Reading nanobody mutations against a GyrI-like protein

The chemical problem at this site is that greasy and polar groups sit side by side. The target, a GyrI-like domain-containing protein from an unclassified Paenibacillus, mixes aromatic and aliphatic surface with charged side chains and exposed backbone, so a binder has to cover it without leaving polar groups short of partners. The structures and binding outcomes here are all predictions, with no measurements behind them.

The target sequence: MQEPSIQEVTRPAMSAIVMKVPCSGDEVRKAWRELQPRIAGLDGVNREQGFVFVPEWQWADGVKDLWVGVEVAPDIPRQNVPAGAELLALPARTYATVRAQGNRQQMYEAYDALGAWFRDTGRVRDVSEGSFSLEANSLQPVNPFDIPADEIDEFDFHIYAPIRA

The starting nanobody: EVQLVESGGGLVQPGGSLRLSCAASGYTSIIDIMGWYRQAPGKGREFVAAISYGGKTNYADSVKGRFTISRDNSKNTVYLQMNSLRAEDTAVYYCAAKAVGLMASDYWGQGTQVTVSS

Predicted complex (target, then binder):
């Protein structure tokens, strides 16, 4: 049995083409499917990963929204952003990260380990306006966005939780 | 998977108190809102109280001032302190949780019976 390992990493600034949806795994999957044909011909798209962005500033009142999309080159022309999508820009920042790997229970344990890490280290999660946590999903060999939420039970993604400087 | 297990229900006289607990098995920081709903015989399920991960609470008007929701994130547990119980509070009480991320969904417990009777 392998315990989740928490690491601190600094990610560079990031740009993404995203769709904002109600906080629901089904809505995320629907938006993902709508987005793919609209970006299929674009240059500068990272097609190896799919991201779910969780708005950290909403935790106090309850998370209402999720953003789902793909990382893009920072110089992508605004006219290349499809209708119904937007460009999300995140600054460089430091995150606590963990790999969520295995079945549902193991995925939940990775999230629990991340939460415990903040409690045990005294580090403070950045919940300020515009701060996101990230779920960075590999799209190969199995694309999790193609699997219904009630059927998926194999996970392999990285969670990034922002640390307050 | 996230599983919600309620406890603390029972039979109590009017004016009495009960404390409900709901333990999340596999509860994680992805669980944002936890709360309680109830269903009386022959009626629909109705909202009782909710609490966000950050501790913000909301109550149905019918329970304000009598019920208090709290959570202990270190124990993955939400509580409902029910005081000044009335016959109309008789219901099955369900714990509910809402997750975020790709697995964002609503999760429900099996329910615990609260009966207020002389």
């Amino acid at each position: 049995m392998q315990e989740p390992s928490i690491q601190e990493v600094t990610r560079p600034a990031m740009s993404a083409i995203v769709m904002k949806v109600p906080c629901s795994g089904d809505e995320v999957r629907k938006a993902w499917r709508e987005l793919q044909p609209r970006i299929a011909g674009l240059d500068g798209v990272n097609r190896e990963q799919g991201f779910v962005f969780v708005p950290e500033w909403q935790w106090a009142d309850g998370v209402k929204d999720l953003w789902v999309g793909v990382e893009v080159a920072p110089d992508i022309p605004r006219q290349n952003v499809p209708a119904g999508a937007e460009l999300l820009a995140l600054p460089a920042r430091t995150y606590a990260t963990v790999r969520a790997q295995g079945n549902r229970q193991q995925m939940y344990e990775a999230y629990d380990a991340l939460g415990a890490w903040f409690r045990d280290t005294g580090r403070v999660r950045d919940v300020s306006e515009g701060s996101f946590s990230l779920e960075a999903n590999s799209l190969q060999p199995v694309n999790p966005f193609d699997i219904p939420a009630d059927e998926i039970d194999e996970f392999d993604f990285h969670i990034y939780a922002p640390i307050r400087a | 998977e996230v599983q919600l297990v309620e406890s603390g229900g029972g039979l109590v006289q009017p004016g009495g108190s009960l404390r409900l607990s709901c333990a999340a098995s596999g509860y994680t920081s992805i669980i944002d809102i936890m709360g309680w709903y109830r269903q009386a015989p022959g009626k629909g399920r109705e909202f009782v109280a909710a609490i966000s991960y950050g501790g913000k609470t909301n109550y149905a008007d019918s329970v304000k001032g009598r019920f208090t929701i709290s959570r202990d994130n270190s124990k993955n547990t939400v509580y409902l302190q029910m005081n000044s119980l009335r016959a109309e509070d008789t219901a099955v009480y369900y714990c509910a949780a809402k997750a975020v991320g790709l697995m964002a969904s609503d999760y429900w417990g099996q329910g615990t019976q609260v009966t207020v009777s002389s």

Numbering runs sequentially along each chain and follows no antibody scheme. Each round mutates the template, meaning the best design so far.

Round 1 changes Asp32 to Asn in CDR1, and predicted binding is greatly improved. The aspartate lies against target Trp59, Gly62 and Val63 and hydrogen bonds to the Val63 backbone. Asparagine gives up the Gly62 contact but bonds to the backbone of Trp59 as well. An amide can donate hydrogen bonds where a carboxylate cannot, which probably suits this stretch of backbone. Asn32 enters the template.

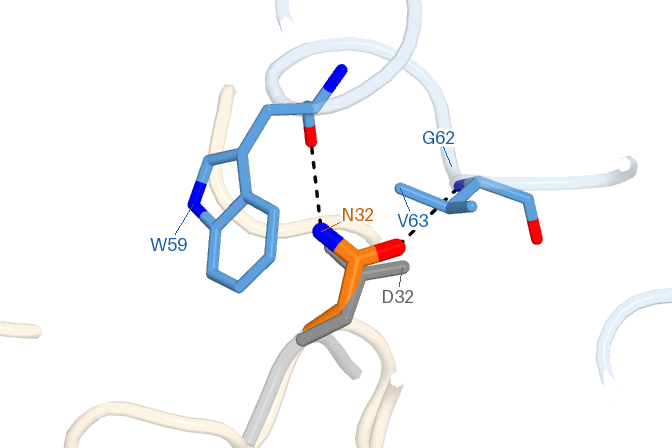
Asp32 to Asn, with the old side chain in gray, the new one in orange, and target Trp59, Gly62 and Val63 in blue. Dashes in these pictures mark polar contacts in a single prediction; the discussion ignores those that don't recur across predictions.

Round 2 takes Leu102 to Trp in CDR3, and the result is expected to be a stronger binder. Leucine sits among target Val28, Arg29, Val52, Pro144 and Phe145. The indole leaves Val28, keeps the rest, and reaches Glu135, Asn137, Ile152, Phe155 and Phe157, so it seems to fill a pocket that leucine only partly occupies. Trp102 is kept.

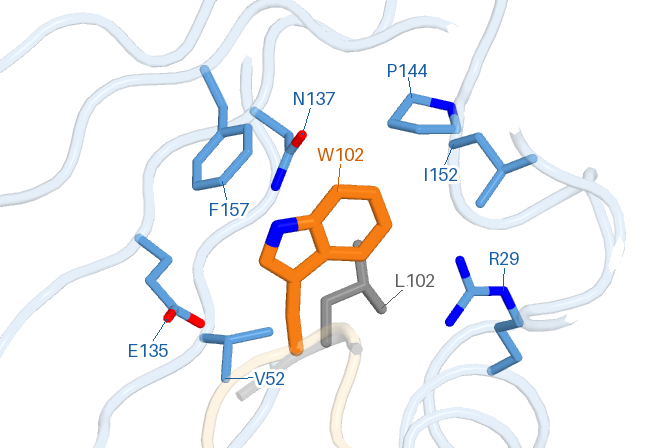
Leu102 to Trp among target Arg29, Val52, Glu135, Asn137, Pro144, Ile152 and Phe157.

Round 3 combines Ile30 to Arg, Asn58 to Glu and Trp102 to Tyr, and predicted binding is essentially unchanged. Arg30 adds target Trp59 to the isoleucine's contacts with Tyr108 and Tyr111, while binder position 58 has no steady partner either way. Tyr102 retains much of the pocket and hydrogen bonds to target Asn137, but no longer reaches Ile152. Another aromatic ring looks tolerable, although gains and losses could be cancelling. The template stands.

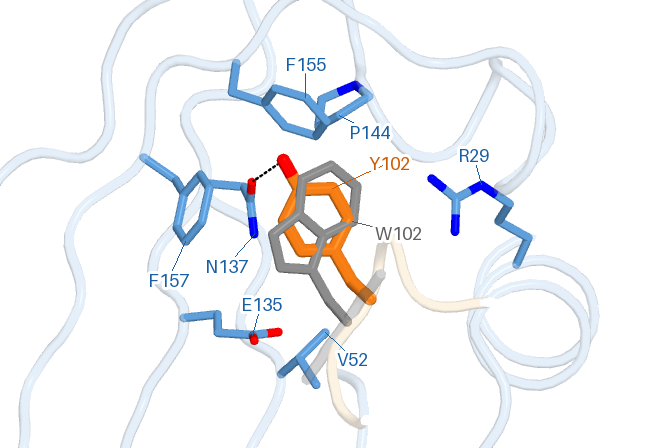
Trp102 to Tyr, with target residues including Val52, Glu135, Asn137 and Phe157.

Round 4, Ser29 to Asp in CDR1, scores about level with the template. The serine hydroxyl's hydrogen bond to target Asp112 goes, while the backbone bond stays. The new carboxylate forms a salt bridge with target Arg119 but also sits near the like charge of Asp112, and these effects may offset each other. Serine is retained.

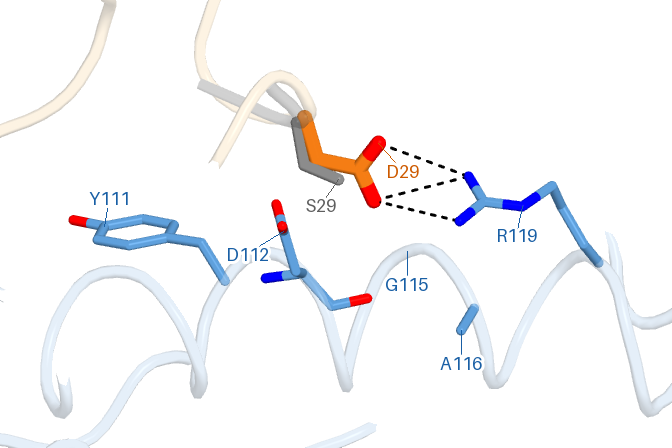
Ser29 to Asp beside target Tyr111, Asp112 and Arg119.

Round 5 brings Ile30 to Leu, Asn32 to Gln and Met103 to Gln, and the design ranks far worse. Leu30 and Gln32 keep their predecessors' partners. Met103 rests on target Ala149, Ile152 and Phe155, whereas glutamine keeps only Phe155 of these, meets Met107, and hydrogen bonds to target Arg29 and Arg104. Binder Trp102 also loses its backbone bond to target Glu135. Lost hydrophobic packing is a plausible cause, but no mutation is isolated, and all are dropped.

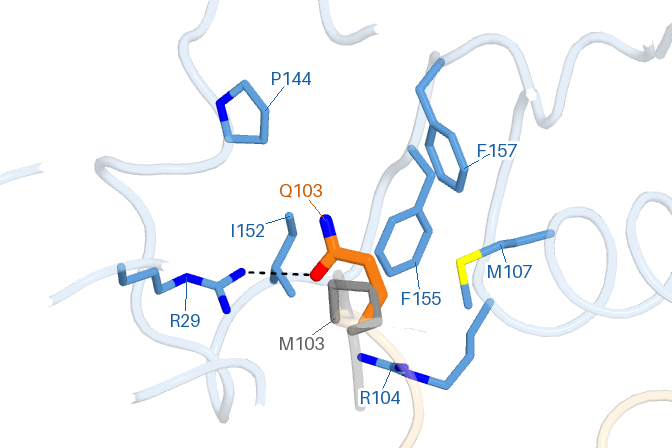
Met103 to Gln, with target residues including Arg29, Arg104, Met107, Ile152 and Phe155.

Round 6 changes Ile33 to Thr and ranks about the same. Isoleucine lies against target Gly62, which the smaller threonine only grazes, suggesting that this contact contributes little. The template keeps Ile33.

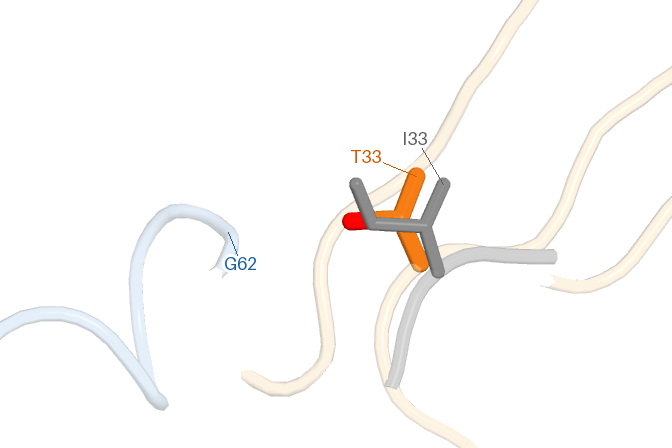
Ile33 to Thr next to target Gly62.

Round 7 tries Tyr27 to Phe, Val100 to Thr and Gly101 to Gln, a set strongly disfavored by the calculation. In the template, Tyr27 hydrogen bonds to target Gln105, Val100 nestles against Cys23, Trp59 and Val63, and Gly101 brushes Val54, Leu66 and Glu135. The mutant cannot be placed reliably on the target, so there are no new contacts to explain the result. It is discarded.

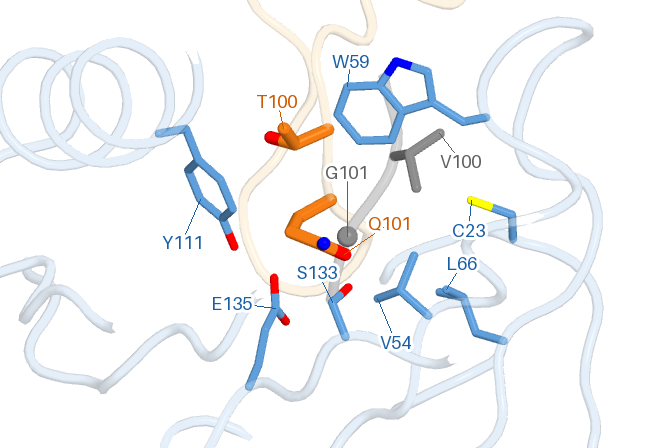
Gly101 to Gln and Val100 to Thr, with target residues including Cys23, Val54, Trp59, Leu66 and Glu135.

Round 8 makes Gly26 to Ala, Ser29 to Asp and Gly54 to Phe, and predicted binding is reduced. Ala26 loses a faint contact with target Asp112, and Asp29 repeats its mix of attraction and repulsion. In CDR2, Phe54 leans on target Trp59 and Ala60 but lacks the glycine's backbone hydrogen bond to Ala60. Since Asp29 alone is neutral, suspicion falls on one or both glycine replacements. None is carried forward.

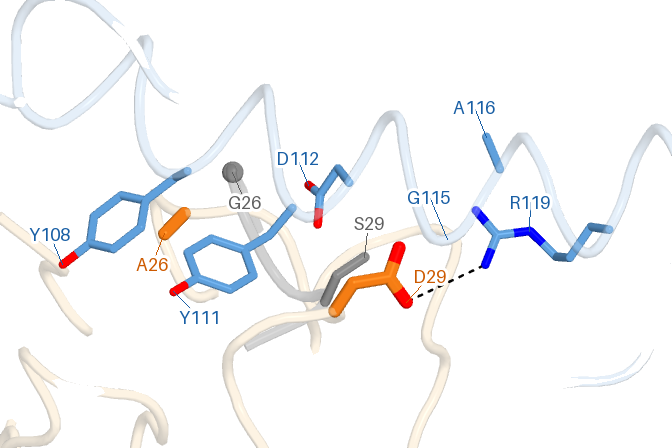
Ser29 to Asp and Gly26 to Ala near target Tyr108, Tyr111, Asp112 and Arg119.

Round 9, Trp102 to Val, scores below the template. Valine hydrogen bonds through its backbone to target Arg29 and Glu135, but its packing shrinks to Val52, Glu135 and Phe157. That fits a pocket that rewards a large side chain, and tryptophan stays.

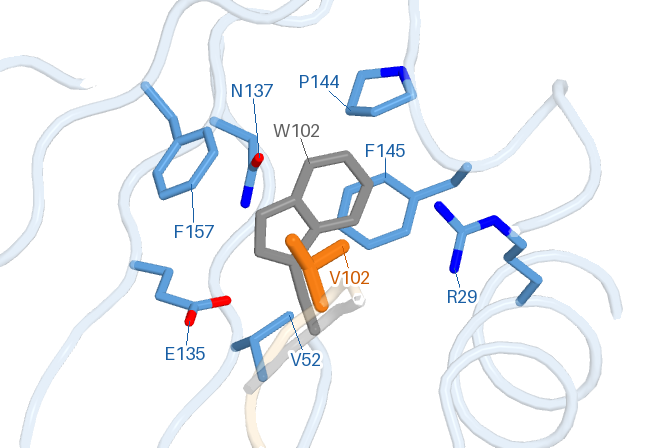
Trp102 to Val, with target residues including Val52, Glu135, Pro144, Phe145 and Phe157.

Round 10 changes Ile31 to Ala, which is expected to give a weaker binder. Isoleucine only skims target Trp59 and alanine has no steady contact, so direct packing explains little. Binder Ser29 and Ile30 lose their packing against target Asp112 and Tyr111, respectively, although contacts appear elsewhere. Ile31 may help shape CDR1, and it is retained.

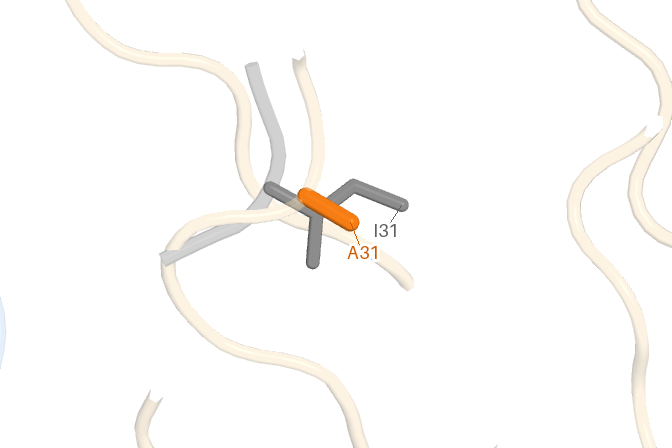
Ile31 to Ala, with no target residue near enough to be drawn.

Round 11 combines Ile30 to Arg, Lys56 to Arg and Ala99 to Ser, and the design ranks better. Position 30 trades target Tyr108 for Trp59, keeps Tyr111, and gains a salt bridge to Glu135. Arg56 rests on target Asp61 as lysine does, and position 99 still only grazes Cys23. The salt bridge is a tempting explanation, especially as Arg30 lacks it in the neutral round 3, but the credit cannot be assigned to one mutation. All three join the template.

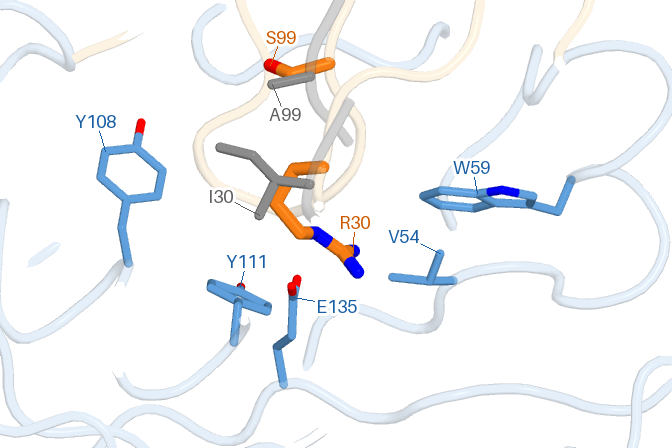
Ile30 to Arg and Ala99 to Ser, with target Val54, Trp59, Tyr108, Tyr111 and Glu135.

Round 12 takes Ala104 to Arg in CDR3, and predicted binding is sharply reduced. Alanine fits against target Cys23 and Ser24, with a backbone hydrogen bond to Gly25. Arginine holds none of these, and binder Val100 and Trp102 lose contacts too. There is probably too little room for a long side chain, so Ala104 stays.

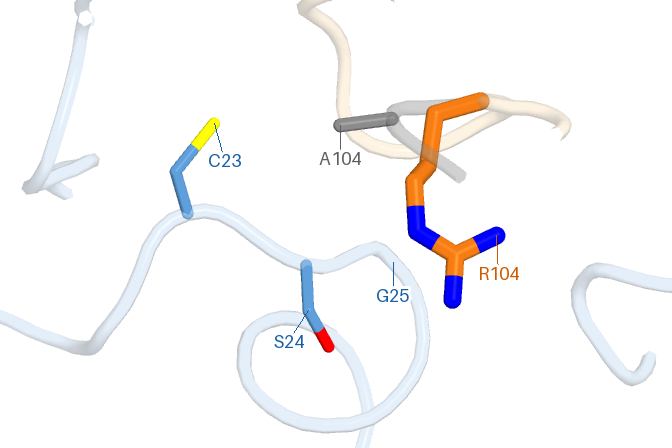
Ala104 to Arg beside target Cys23, Ser24 and Gly25.

Round 13, Val100 to Tyr, scores far below the template. Tyrosine still meets target Trp59 and Val63 but loses Cys23. Binder Arg30 also comes off Trp59, and Trp102 loses its backbone bond to target Arg29. The ring appears too bulky for this spot and is not adopted.

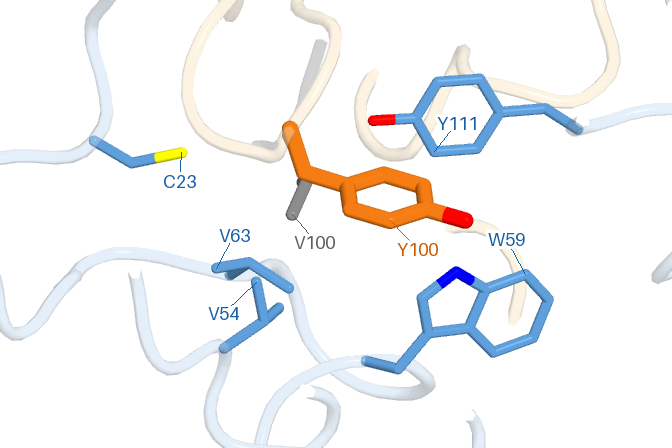
Val100 to Tyr among target Cys23, Val54, Trp59, Val63 and Tyr111.

Round 14 changes Trp102 to Ala and ranks worse. The backbone hydrogen bonds to target Arg29 and Glu135 survive, but the pocket packing disappears. As with valine, the inference is that backbone bonds cannot make up for an underfilled pocket. The template is unchanged.

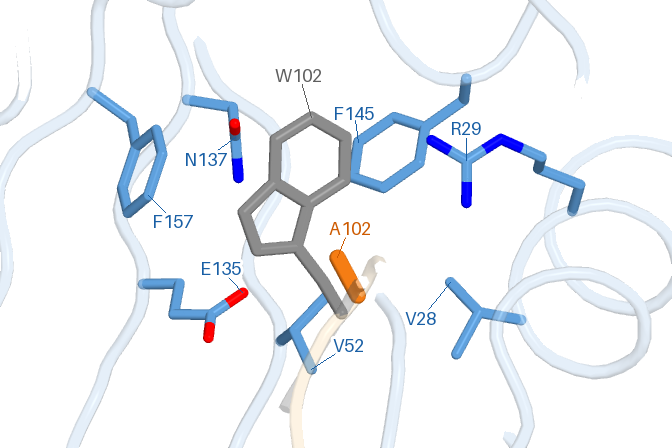
Trp102 to Ala, with target residues including Arg29, Val52, Glu135, Phe145 and Phe157.

Round 15 tries Tyr27 to Arg, Tyr53 to Leu and Gly101 to Ser, and the design is expected to be a much weaker binder. Arg27 leaves target Gln105, keeps Tyr108, and forms salt bridges with Glu109 and Asp112. Leu53 hardly reaches target Trp59, where the tyrosine rests. Ser101 swaps the glycine's light contacts for a brush with target Met107, and binder Val100 and Trp102 lose some of theirs. CDR3 may be displaced, though any of the mutations could be responsible. All are dropped.

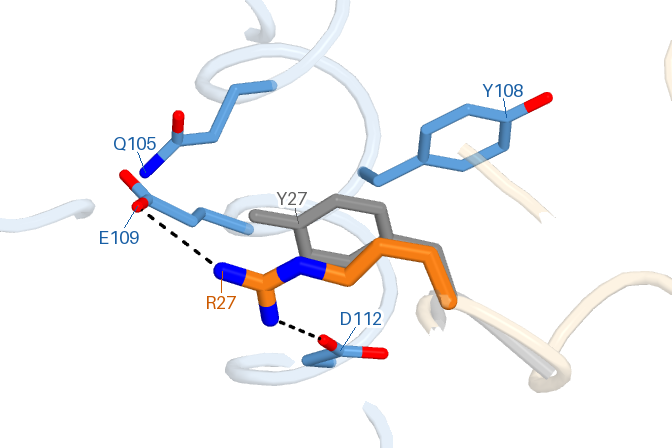
Tyr27 to Arg near target Gln105, Tyr108, Glu109 and Asp112.

Round 16, Asn32 to Phe, is heavily disfavored by the calculation. The ring lies on target Gly62 and Val63 but cannot reproduce the amide's hydrogen bonds to the Trp59 and Val63 backbone. This supports reading position 32 as a place for neutral hydrogen bonding, and Asn32 remains.

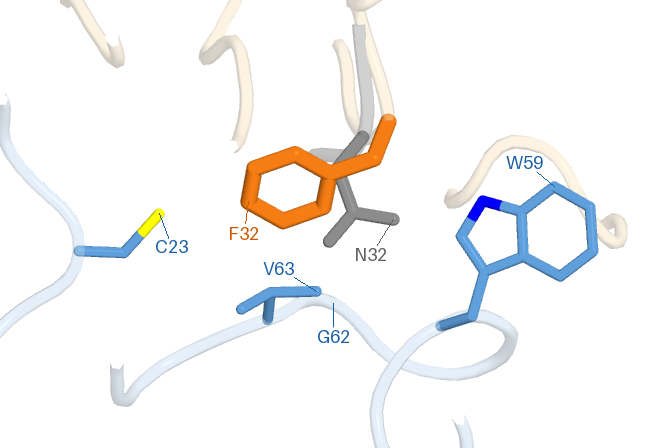
Asn32 to Phe, with target Cys23, Trp59, Gly62 and Val63.

The best design overall is the template from round 11, which ranks far better than the start and has a confidently predicted interface. It carries Ile30 to Arg, Asp32 to Asn, Lys56 to Arg, Ala99 to Ser and Leu102 to Trp.

Its sequence: EVQLVESGGGLVQPGGSLRLSCAASGYTSRINIMGWYRQAPGKGREFVAAISYGGRTNYADSVKGRFTISRDNSKNTVYLQMNSLRAEDTAVYYCAAKSVGWMASDYWGQGTQVTVSS

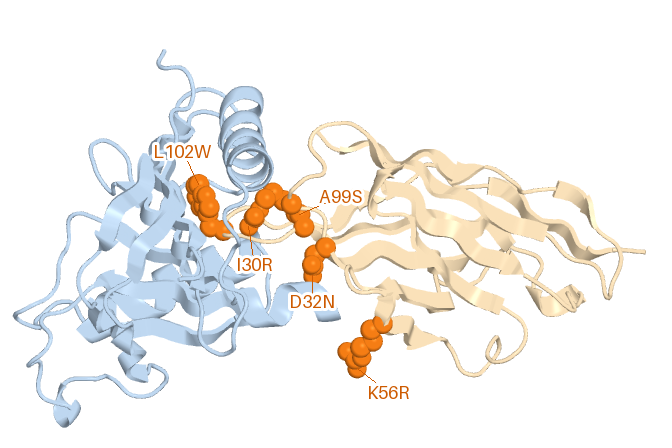
The final complex, with the target in pale blue, the binder in pale orange, and side chains that differ from the start as orange spheres.

The predictions favor a binder with a small neutral amide at position 32, paired with the backbone of target Trp59 and Val63, and a large aromatic at 102, filling the pocket around target Val52, Phe145 and Phe157. Nearby they favor compact residues, valine at 100 and alanine at 104, along with isoleucine at 31 in CDR1. Evidence from combined mutations, which is less certain, supports Arg30 reaching target Glu135, a hydrophobic Met103, tyrosines at 27 and 53, and glycines at 26, 54 and 101.

What they disfavor is a carboxylate or phenyl ring at 32, a small side chain at 102, and bulk at 100 or 104. New salt bridges to the target surface around Glu109, Asp112 and Arg119 accompany no predicted gain, so preserving the backbone hydrogen bonds and the close fit of CDR3 looks the better priority.